# Reshaping a minibinder for a Planctomycetia protein

The target is a 3-keto-disaccharide hydrolase domain-containing protein from Planctomycetia, and the sequence used here may be just one domain of it. The site is a patch of loops and strands, which an 87-residue minibinder faces mainly with strands of its own.

Target sequence: MTTFKQSLLCISTLCVVLTCHVTESHAAERKVKPTRWRDLFDGETLDGWEKTNYGGEGEVEIKDGQLLLNFGYSMTGVTYQSDDLPKTNYEIRATVLKIDGNDFFCAATFPVADSHCSFIAGGWGGAVTGLSSIDGQDASENETTGYQNFPSGKWYKVKIRVEPHLIQCWINGKQVVYQNILDRKITTRNEVNLNKPLGFATWETKAAYKSIQIRQLNVK

Starting binder: GKEIFYFLGYRIELEIFDVKLRGKNYKAFVYEVKDDDRLILRVIVKVRVGEDGSERIAAVEVSTFVEEVKDLEELVDEAIEETERLI

The two are predicted to dock like this:
């Protein structure tokens, strides 16, 4: 891994931390042939899912074809209950409505090889996007950190692609994460451990999920 | 909203967010660098905002969206310098 380093003259009151990870170039990209999308949420029941028992969770309801995560005192979420998940070379996507709140309306926890990672949308007061955690640093303070406005009353399409050395994320088709994970320690924050191996959570925020889908990437 | 400027032929879009991280107030200066409408680089300059309204650069975070960014050092430097002019 090549580290980009920029030297700055340090004034006694200035603390500038420059972190850059430069991916080594590859001569050719691998071809990816995805399978059809498979629904993990049937729109009518919690079959395959359980309400996650964080200890202060809000109600989880199914209404009008939507999985509703109500306000919690802090987290409300659901955890996938089957052991049929791929651990790499897959995509997961969800279509989620932010109804109300000022923190993440989507914390998606997903497999990454023999570990797990979370993609956060709307964290830390409503704007933070990114992965938690890379080398112990959460979405607010690693190189995947981004910022975006998330007005309530809108649907957001979240897509996560996991490959052996790369995690990519999109929100409404805009790419927000392109992260080389070779030789990186990928973990989760303790708060989402109950969402392993796959789960979706909110933090003091009400949201509705109308689809949760997965597909495999047949890499040849 | 967004401010747009050009540097070395790249379109750079700046948006500033007020954020509170671990009890501390920041402004996040988010520079999205595009080459022919393709996002290639995001530079985030985190500015610490003191209780007296003072502002100083506290961190710079760099994320690439392509395997190779030709003018990486220059683009990061420009983001830092632009932030210094605005604070």
């Amino acid at each position: 891994m090549t580290t980009f380093k920029q030297s700055l003259l340090c004034i006694s009151t200035l603390c500038v931390v420059l972190t850059c990870h430069v991916t080594e170039s590859h001569a050719a990209e691998r071809k990816v042939k995805p399978t059809r999308w498979r629904d993990l949420f049937d729109g009518e029941t919690l079959d395959g899912w359980e309400k996650t028992n964080y200890g202060g969770e809000g109600e989880v309801e199914i209404k009008d074809g939507q999985l509703l995560l109500n306000f919690g005192y802090s987290m409300t979420g659901v955890t996938y209950q089957s052991d049929d998940l791929p651990k790499t070379n897959y995509e997961i996507r969800a279509t989620v409505l932010k109804i109300d709140g000022n923190d993440f309306f989507c914390a998606a926890t997903f497999p990454v090889a023999d570990s797990h990672c979370s993609f956060i949308a709307g964290g830390w007061g409503g704007a933070v996007t990114g992965l938690s955690s890379i080398d112990g640093q959460d979405a607010s303070e690693n190189e995947t950190t981004g910022y975006q406005n998330f007005p309530s009353g809108k649907w957001y399409k979240v897509k996560i692609r996991v490959e052996p050395h790369l995690i990519q994320c999109w929100i409404n088709g805009k790419q927000v994460v392109y992260q080389n994970i070779l030789d990186r320690k990928i973990t989760t924050r303790n708060e989402v451990n109950l969402n392993k191996p796959l789960g979706f959570a909110t933090w003091e925020t009400k949201a509705a999920y109308k689809s949760i889908q997965i597909r495999q990437l047949n890499v040849k | 909203g967004k401010e747009i400027f050009y540097f070395l032929g790249y379109r750079i879009e700046l948006e500033i967010f007020d954020v509170k991280l671990r009890g501390k107030n920041y402004k996040a200066f988010v520079y999205e660098v595009k080459d022919d409408d393709r996002l290639i680089l995001r530079v985030i300059v985190k500015v610490r905002v003191g209780e007296d309204g003072s502002e100083r650069i506290a961190a710079v975070e760099v994320s690439t969206f392509v395997e190779e960014v030709k003018d990486l050092e220059e683009l990061v430097d420009e983001a830092i310098e632009e932030t210094e002019r605005l604070i």

All structures and outcomes here are computed predictions, not measurements, so real binding may differ. Each variant mutates the running best, initially the starting binder, and is compared with it. Mutated residues always belong to the binder.

## 1. Positions 22 and 59

The first variant puts leucine in place of Arg22 and lysine in place of Ala59. From a binder loop, Arg22 forms salt bridges with target Asp138 and Glu141 and a hydrogen bond to Ser140. Ala59 has no stable contact.

The modelled interface deteriorates sharply. The binder shifts, Leu22 finds no partner, and Lys59 only grazes target Glu141. Losing arginine's polar contacts may contribute, but either mutation could be responsible.

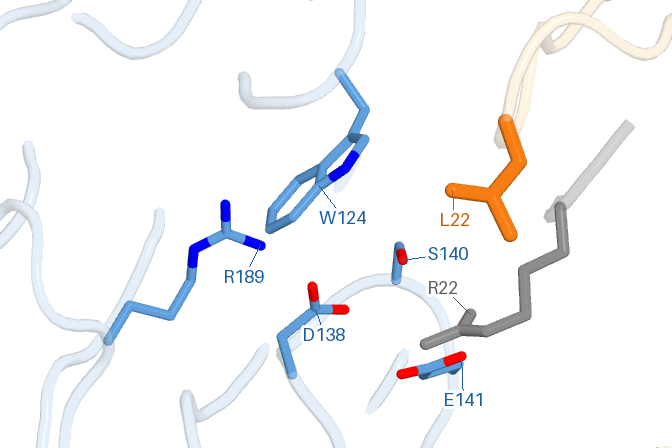
Leucine (orange) in place of Arg22 (gray), with target Asp138, Ser140 and Glu141 in blue. In every panel, a dashed line is a polar contact in that particular model; the text counts only contacts that most of the models share.

## 2. Positions 22, 45 and 76

Serine goes in place of the salt-bridging Arg22, and isoleucine in place of both Val45 and Val76, neither of which engages the target.

Here the modelled interface deteriorates. Ser22 makes no lasting contact. The shifted binder gains a backbone hydrogen bond with target Trp124, but loses links to target Lys174, Thr144 and Thr145, possibly a poor trade.

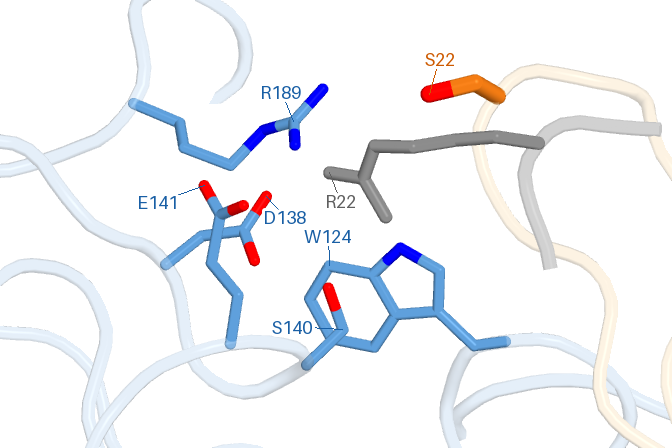
Serine in place of Arg22, with target Asp138, Ser140 and Glu141.

## 3. Positions 46, 68 and 77

Next come arginine in place of Lys46, lysine in place of Glu68 and glutamate in place of Asp77. Only Lys46 has a steady contact, a hydrogen bond to the backbone of target Ser140.

The modelled interface is about as good as before. Arg46 loses that bond, while new contacts elsewhere may compensate. The starting binder remains the running best.

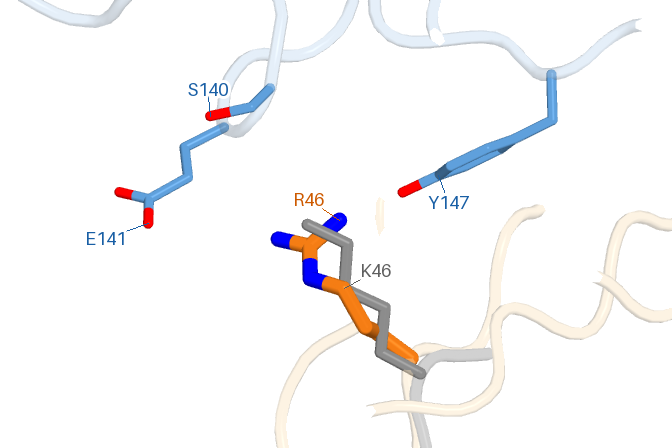
Arginine in place of Lys46, with target Ser140, Glu141 and Tyr147.

## 4. Positions 61 and 65

This variant has arginine in place of Glu61 and isoleucine in place of Phe65. Glu61 brushes the target loop around Glu141, while Phe65, in a binder loop, lies against the target strand from Gln175 to Tyr178.

A large deterioration of the modelled interface follows. Both new side chains make only glancing contact. Isoleucine probably cannot cover the strand as a broad ring does, though Arg61 may share the blame.

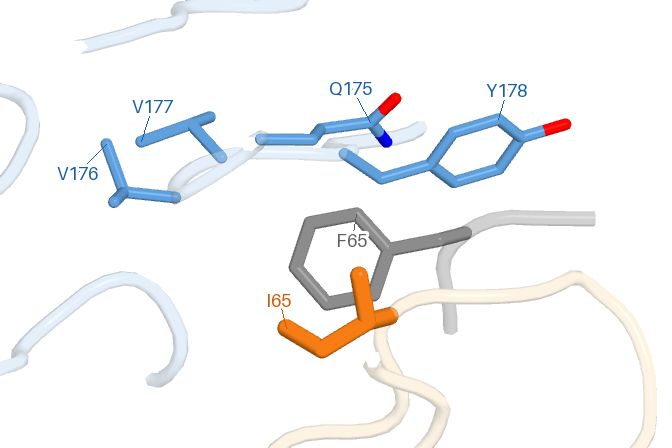
Isoleucine in place of Phe65, with target Gln175 through Tyr178.

## 5. Positions 59 and 61

The binder's fifth strand receives serine in place of Ala59, which has no partner, and phenylalanine in place of Glu61, which skims target Ser140, Glu141, Asn142 and Thr145.

The modelled interface improves, and both mutations enter the running best. Phe61 rests against target Glu141 and Asn142, while Ser59 just reaches target Cys15. Removing a negative charge beside an acidic loop plausibly helps, as may the added packing.

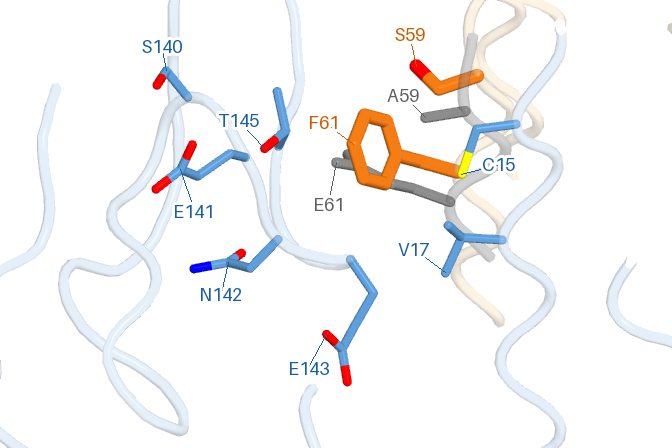
Phenylalanine in place of Glu61 and serine in place of Ala59, with target Cys15, Glu141 and Asn142.

## 6. Positions 17 and 61

Tryptophan goes in place of Phe17, which contacts target Tyr147 and Gln148, and glutamate in place of Phe61, which contacts target Glu141 and Asn142.

With this pair, the modelled interface deteriorates. Trp17 reaches further, adding target Ala127 and Asn149, and Glu61 sits against target Asn142 and Glu143. Renewed charge repulsion is a likely cost, although the bulkier tryptophan cannot be cleared.

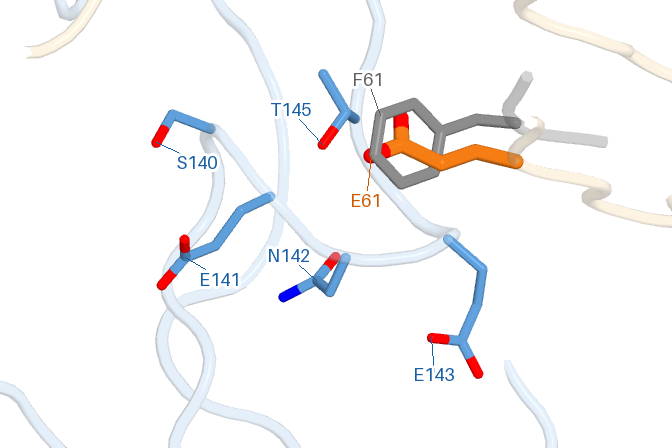
Glutamate in place of Phe61, with target Glu141, Asn142 and Glu143.

## 7. Positions 58 and 84

The mutations are serine in place of Ala58, which grazes target Cys15, and lysine in place of Glu84, a helix residue without a target partner.

Little changes in the modelled interface, and neither is kept. Ser58 brushes target Ile11 and Lys84 stays unengaged, suggesting that both positions are peripheral.

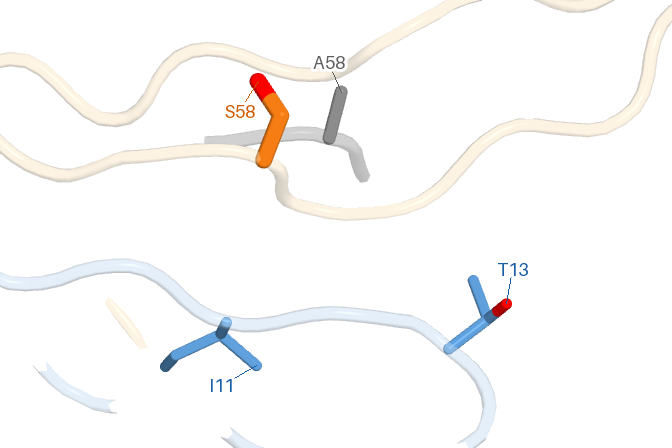
Serine in place of Ala58, with target Ile11 and Thr13.

## 8. Positions 42 and 59

Here tyrosine stands in place of Arg42 and isoleucine in place of Ser59. From the fourth strand, Arg42 hydrogen-bonds to the backbone of target Thr144, Thr145 and Val176. Ser59 lightly touches target Cys15.

The modelled interface deteriorates severely, and the binder can no longer be placed reliably. Arginine can donate hydrogen bonds to several backbone carbonyls at once, which tyrosine cannot. That loss is the likelier cause, though it is not tested alone.

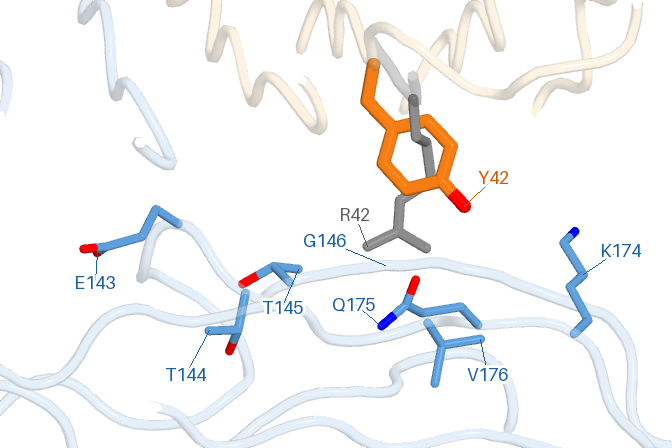
Tyrosine in place of Arg42, with target Thr144, Thr145 and Val176.

## 9. Positions 17 and 21

The second strand takes tyrosine in place of Phe17 and valine in place of Leu21. Phe17 lies against target Tyr147 and Gln148, and Leu21 against target Trp124.

The result is a deterioration in the modelled interface. Tyr17 keeps the same partners, but Val21 loses target Trp124, and binder Arg22 loses its bond to target Ser140. Valine may simply be too short.

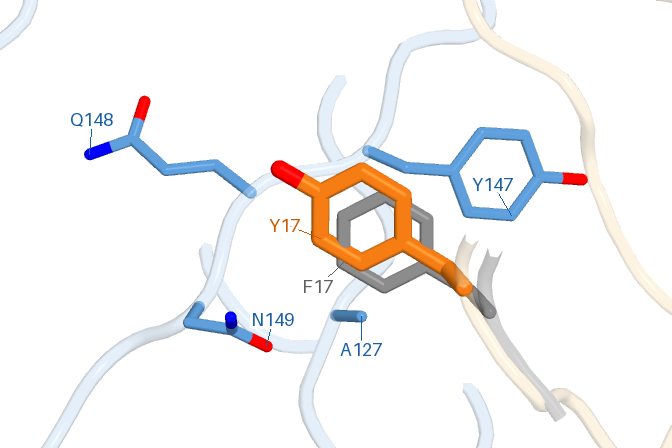
Tyrosine in place of Phe17, with target Tyr147 and Gln148.

## 10. Positions 59 and 61

Alanine goes in place of Ser59, which skims target Cys15, and glutamine in place of Phe61, which leans on target Glu141 and Asn142.

The modelled interface holds roughly level, so the running best stays. Gln61 hydrogen-bonds to target Thr145 and the backbone of Asn142. This variant differs from the starting binder only at position 61, suggesting that the earlier gain comes from replacing the acid and needs no ring.

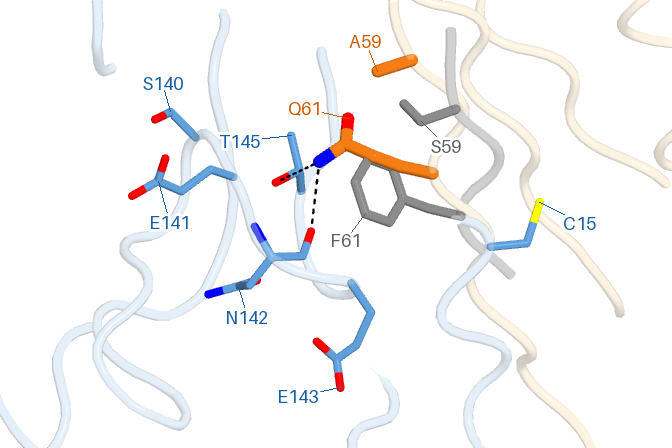
Glutamine in place of Phe61 and alanine in place of Ser59, with target Cys15, Asn142 and Thr145.

## 11. Positions 17, 44 and 61

This variant combines lysine in place of Phe17, serine in place of Ile44 and asparagine in place of Phe61. Phe17 and Ile44 both press against target Tyr147, and Phe61 against target Glu141 and Asn142.

The modelled interface deteriorates drastically, leaving no dependable placement. Stripping hydrophobic cover from target Tyr147 is a plausible cause, but the three effects cannot be separated.

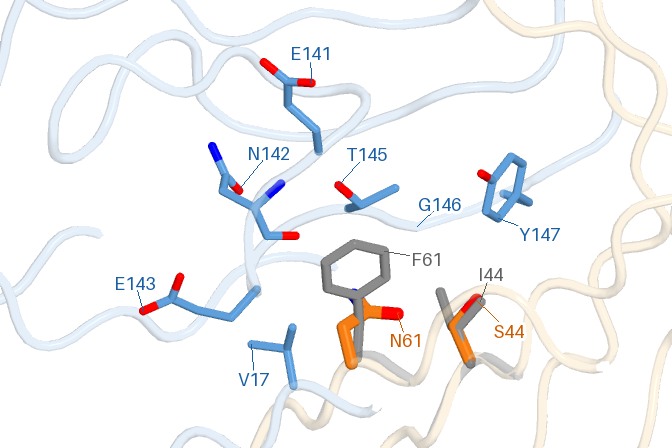
Asparagine in place of Phe61 and serine in place of Ile44, overlaid on the earlier pose, with target Glu141, Asn142 and Tyr147.

## 12. Positions 19, 44 and 46

Now threonine goes in place of Val19, valine in place of Ile44 and histidine in place of Lys46. Val19 and Ile44 sit against target Tyr147, while Lys46 by now only brushes it and target Ser140.

The modelled interface improves, making this the running best. All three new residues pack against target Tyr147. His46 also hydrogen-bonds to it, and Thr19 to the backbone of target Trp124. Together they appear to add polar bonds without sacrificing packing.

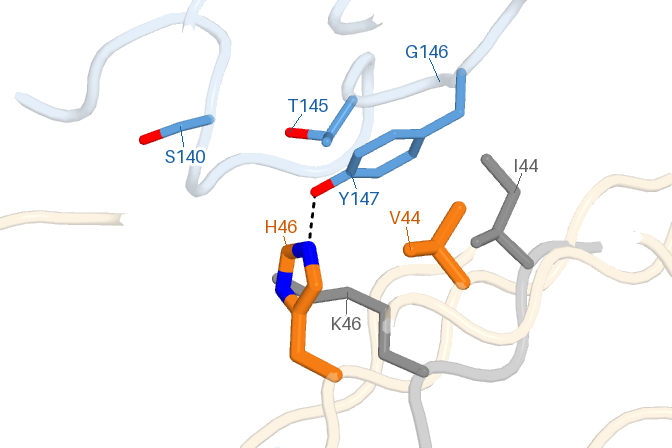
Valine in place of Ile44 and histidine in place of Lys46, with target Ser140 and Tyr147.

## 13. Positions 32 and 81

Arginine comes in place of Glu32, which forms a salt bridge with target Lys174, and isoleucine in place of Glu81, which has no target partner.

Overall, the modelled interface is about the same, and neither mutation carries forward. Arg32 hydrogen-bonds to the backbone of target Tyr147, perhaps offsetting the lost bridge. Ile81 stays unengaged.

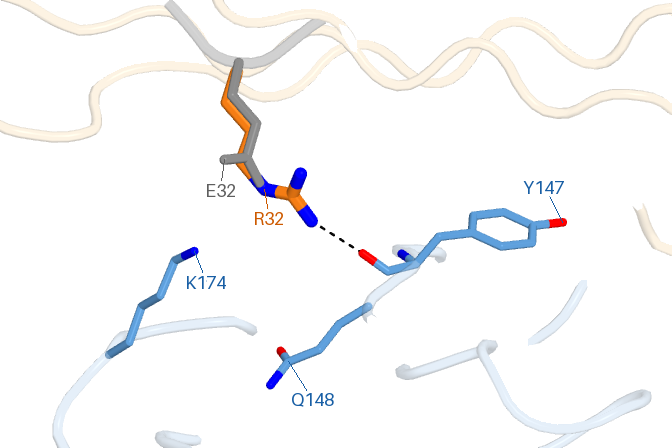
Arginine in place of Glu32, with target Tyr147 and Lys174.

## 14. Positions 22, 61 and 64

The mutations are aspartate in place of Arg22, tyrosine in place of Phe61 and lysine in place of Thr64. Arg22 now bridges only to target Glu141, Phe61 covers target Glu141 through Glu143, and Thr64 grazes target Tyr178.

The modelled interface neither clearly improves nor deteriorates, and the running best stands. Asp22 loses the bridge, Tyr61 keeps most of the packing, and binder Ser63 regains a bond to the backbone of target Glu143. Arg22 seems dispensable in this setting.

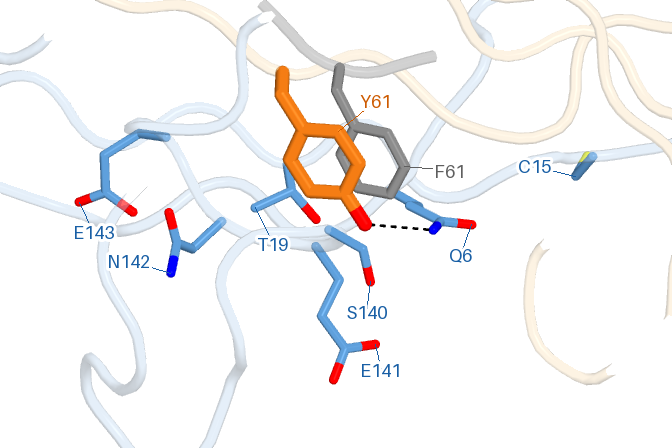
Tyrosine in place of Phe61, with target Glu141, Asn142 and Glu143.

## 15. Positions 28 and 46

Leucine goes in place of both Ala28 and His46. Each lies against target Tyr147, and His46 also hydrogen-bonds to it.

The modelled interface deteriorates steeply, with the binder's position left uncertain. Leucine cannot supply histidine's hydrogen bond, and at position 28 it may crowd the target's tyrosine. Either could matter.

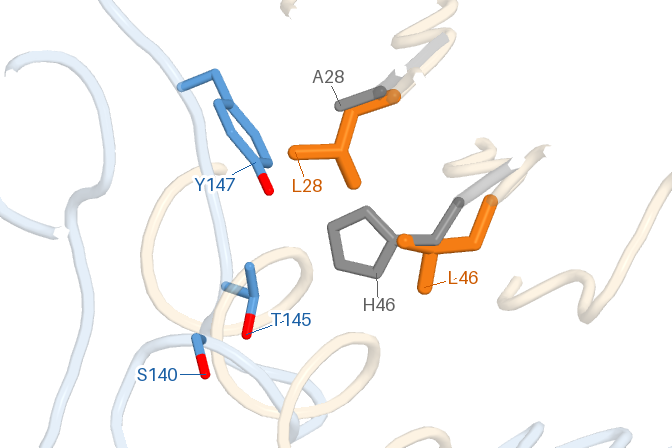
Leucine in place of His46 and Ala28, overlaid on the earlier pose, with target Ser140, Thr145 and Tyr147.

## 16. Positions 22, 65 and 73

This variant carries histidine in place of Arg22, valine in place of Phe65 and methionine in place of Glu73. Arg22 pairs with target Glu141, Phe65 spans target Gln175 to Tyr178, and Glu73 has no stable contact.

The deterioration in the modelled interface is large. His22 and Val65 make only faint contacts, and Met73 has no steady one. As in variant 4, a smaller, branched residue at position 65 is the leading suspect.

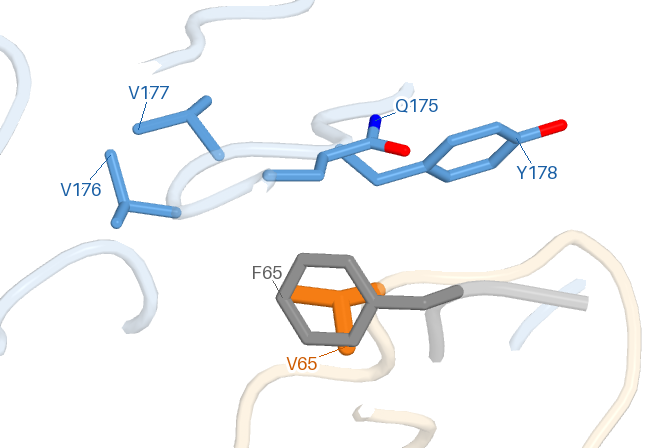
Valine in place of Phe65, with target Gln175 through Tyr178.

## 17. Positions 45 and 76

Isoleucine goes in place of Val45, in the fourth strand, and Val76, in the helix. Neither valine engages the target.

The modelled interface comes out much the same, and the mutations are dropped. Neither isoleucine finds a partner. This points toward Ser22 as the problem in variant 2, although that binder differs at other positions.

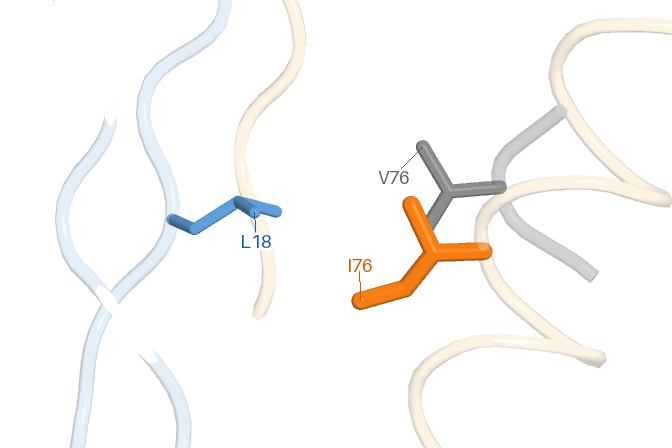
Isoleucine in place of Val76, with target Leu18.

## What the target wants

The overall best is variant 12, whose modelled interface is confidently predicted and greatly improved over the start. It carries Ser59 and Phe61 from variant 5, plus Thr19, Val44 and His46.

Final binder: GKEIFYFLGYRIELEIFDTKLRGKNYKAFVYEVKDDDRLILRVVVHVRVGEDGSERIASVFVSTFVEEVKDLEELVDEAIEETERLI

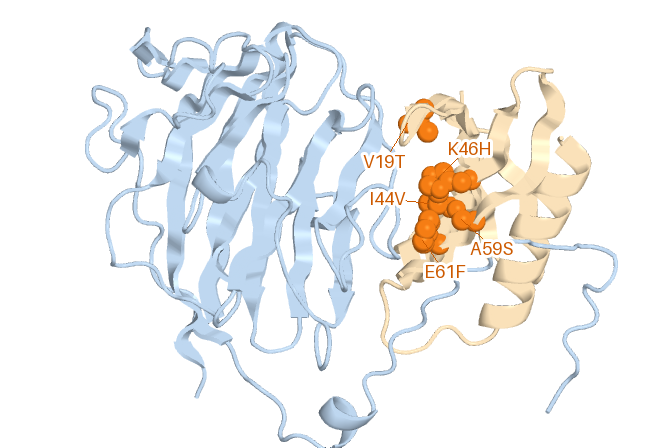
The final complex, with the target pale blue, the binder pale orange and side chains that differ from the start as orange spheres.

The predictions favor surrounding target Tyr147 with binder Phe17, Thr19, Ala28, Val30, Val44 and His46: a largely hydrophobic cradle, small at position 28, with hydrogen bonds from positions 19 and 46. Around it, they favor arginine at binder position 42 to bond with the target backbone, an aromatic ring at 65 to cover the target strand, and leucine at 21 to reach target Trp124. Position 61 suits an uncharged residue such as phenylalanine, tyrosine or glutamine. The salt bridges from positions 22 and 32 look negotiable when other contacts compensate.

Because the mutations come in groups, the warnings are inferences. The predictions argue against an acid at binder position 61, smaller branched residues at 21 or 65, losing Arg42, and either stripping or crowding the cradle around target Tyr147.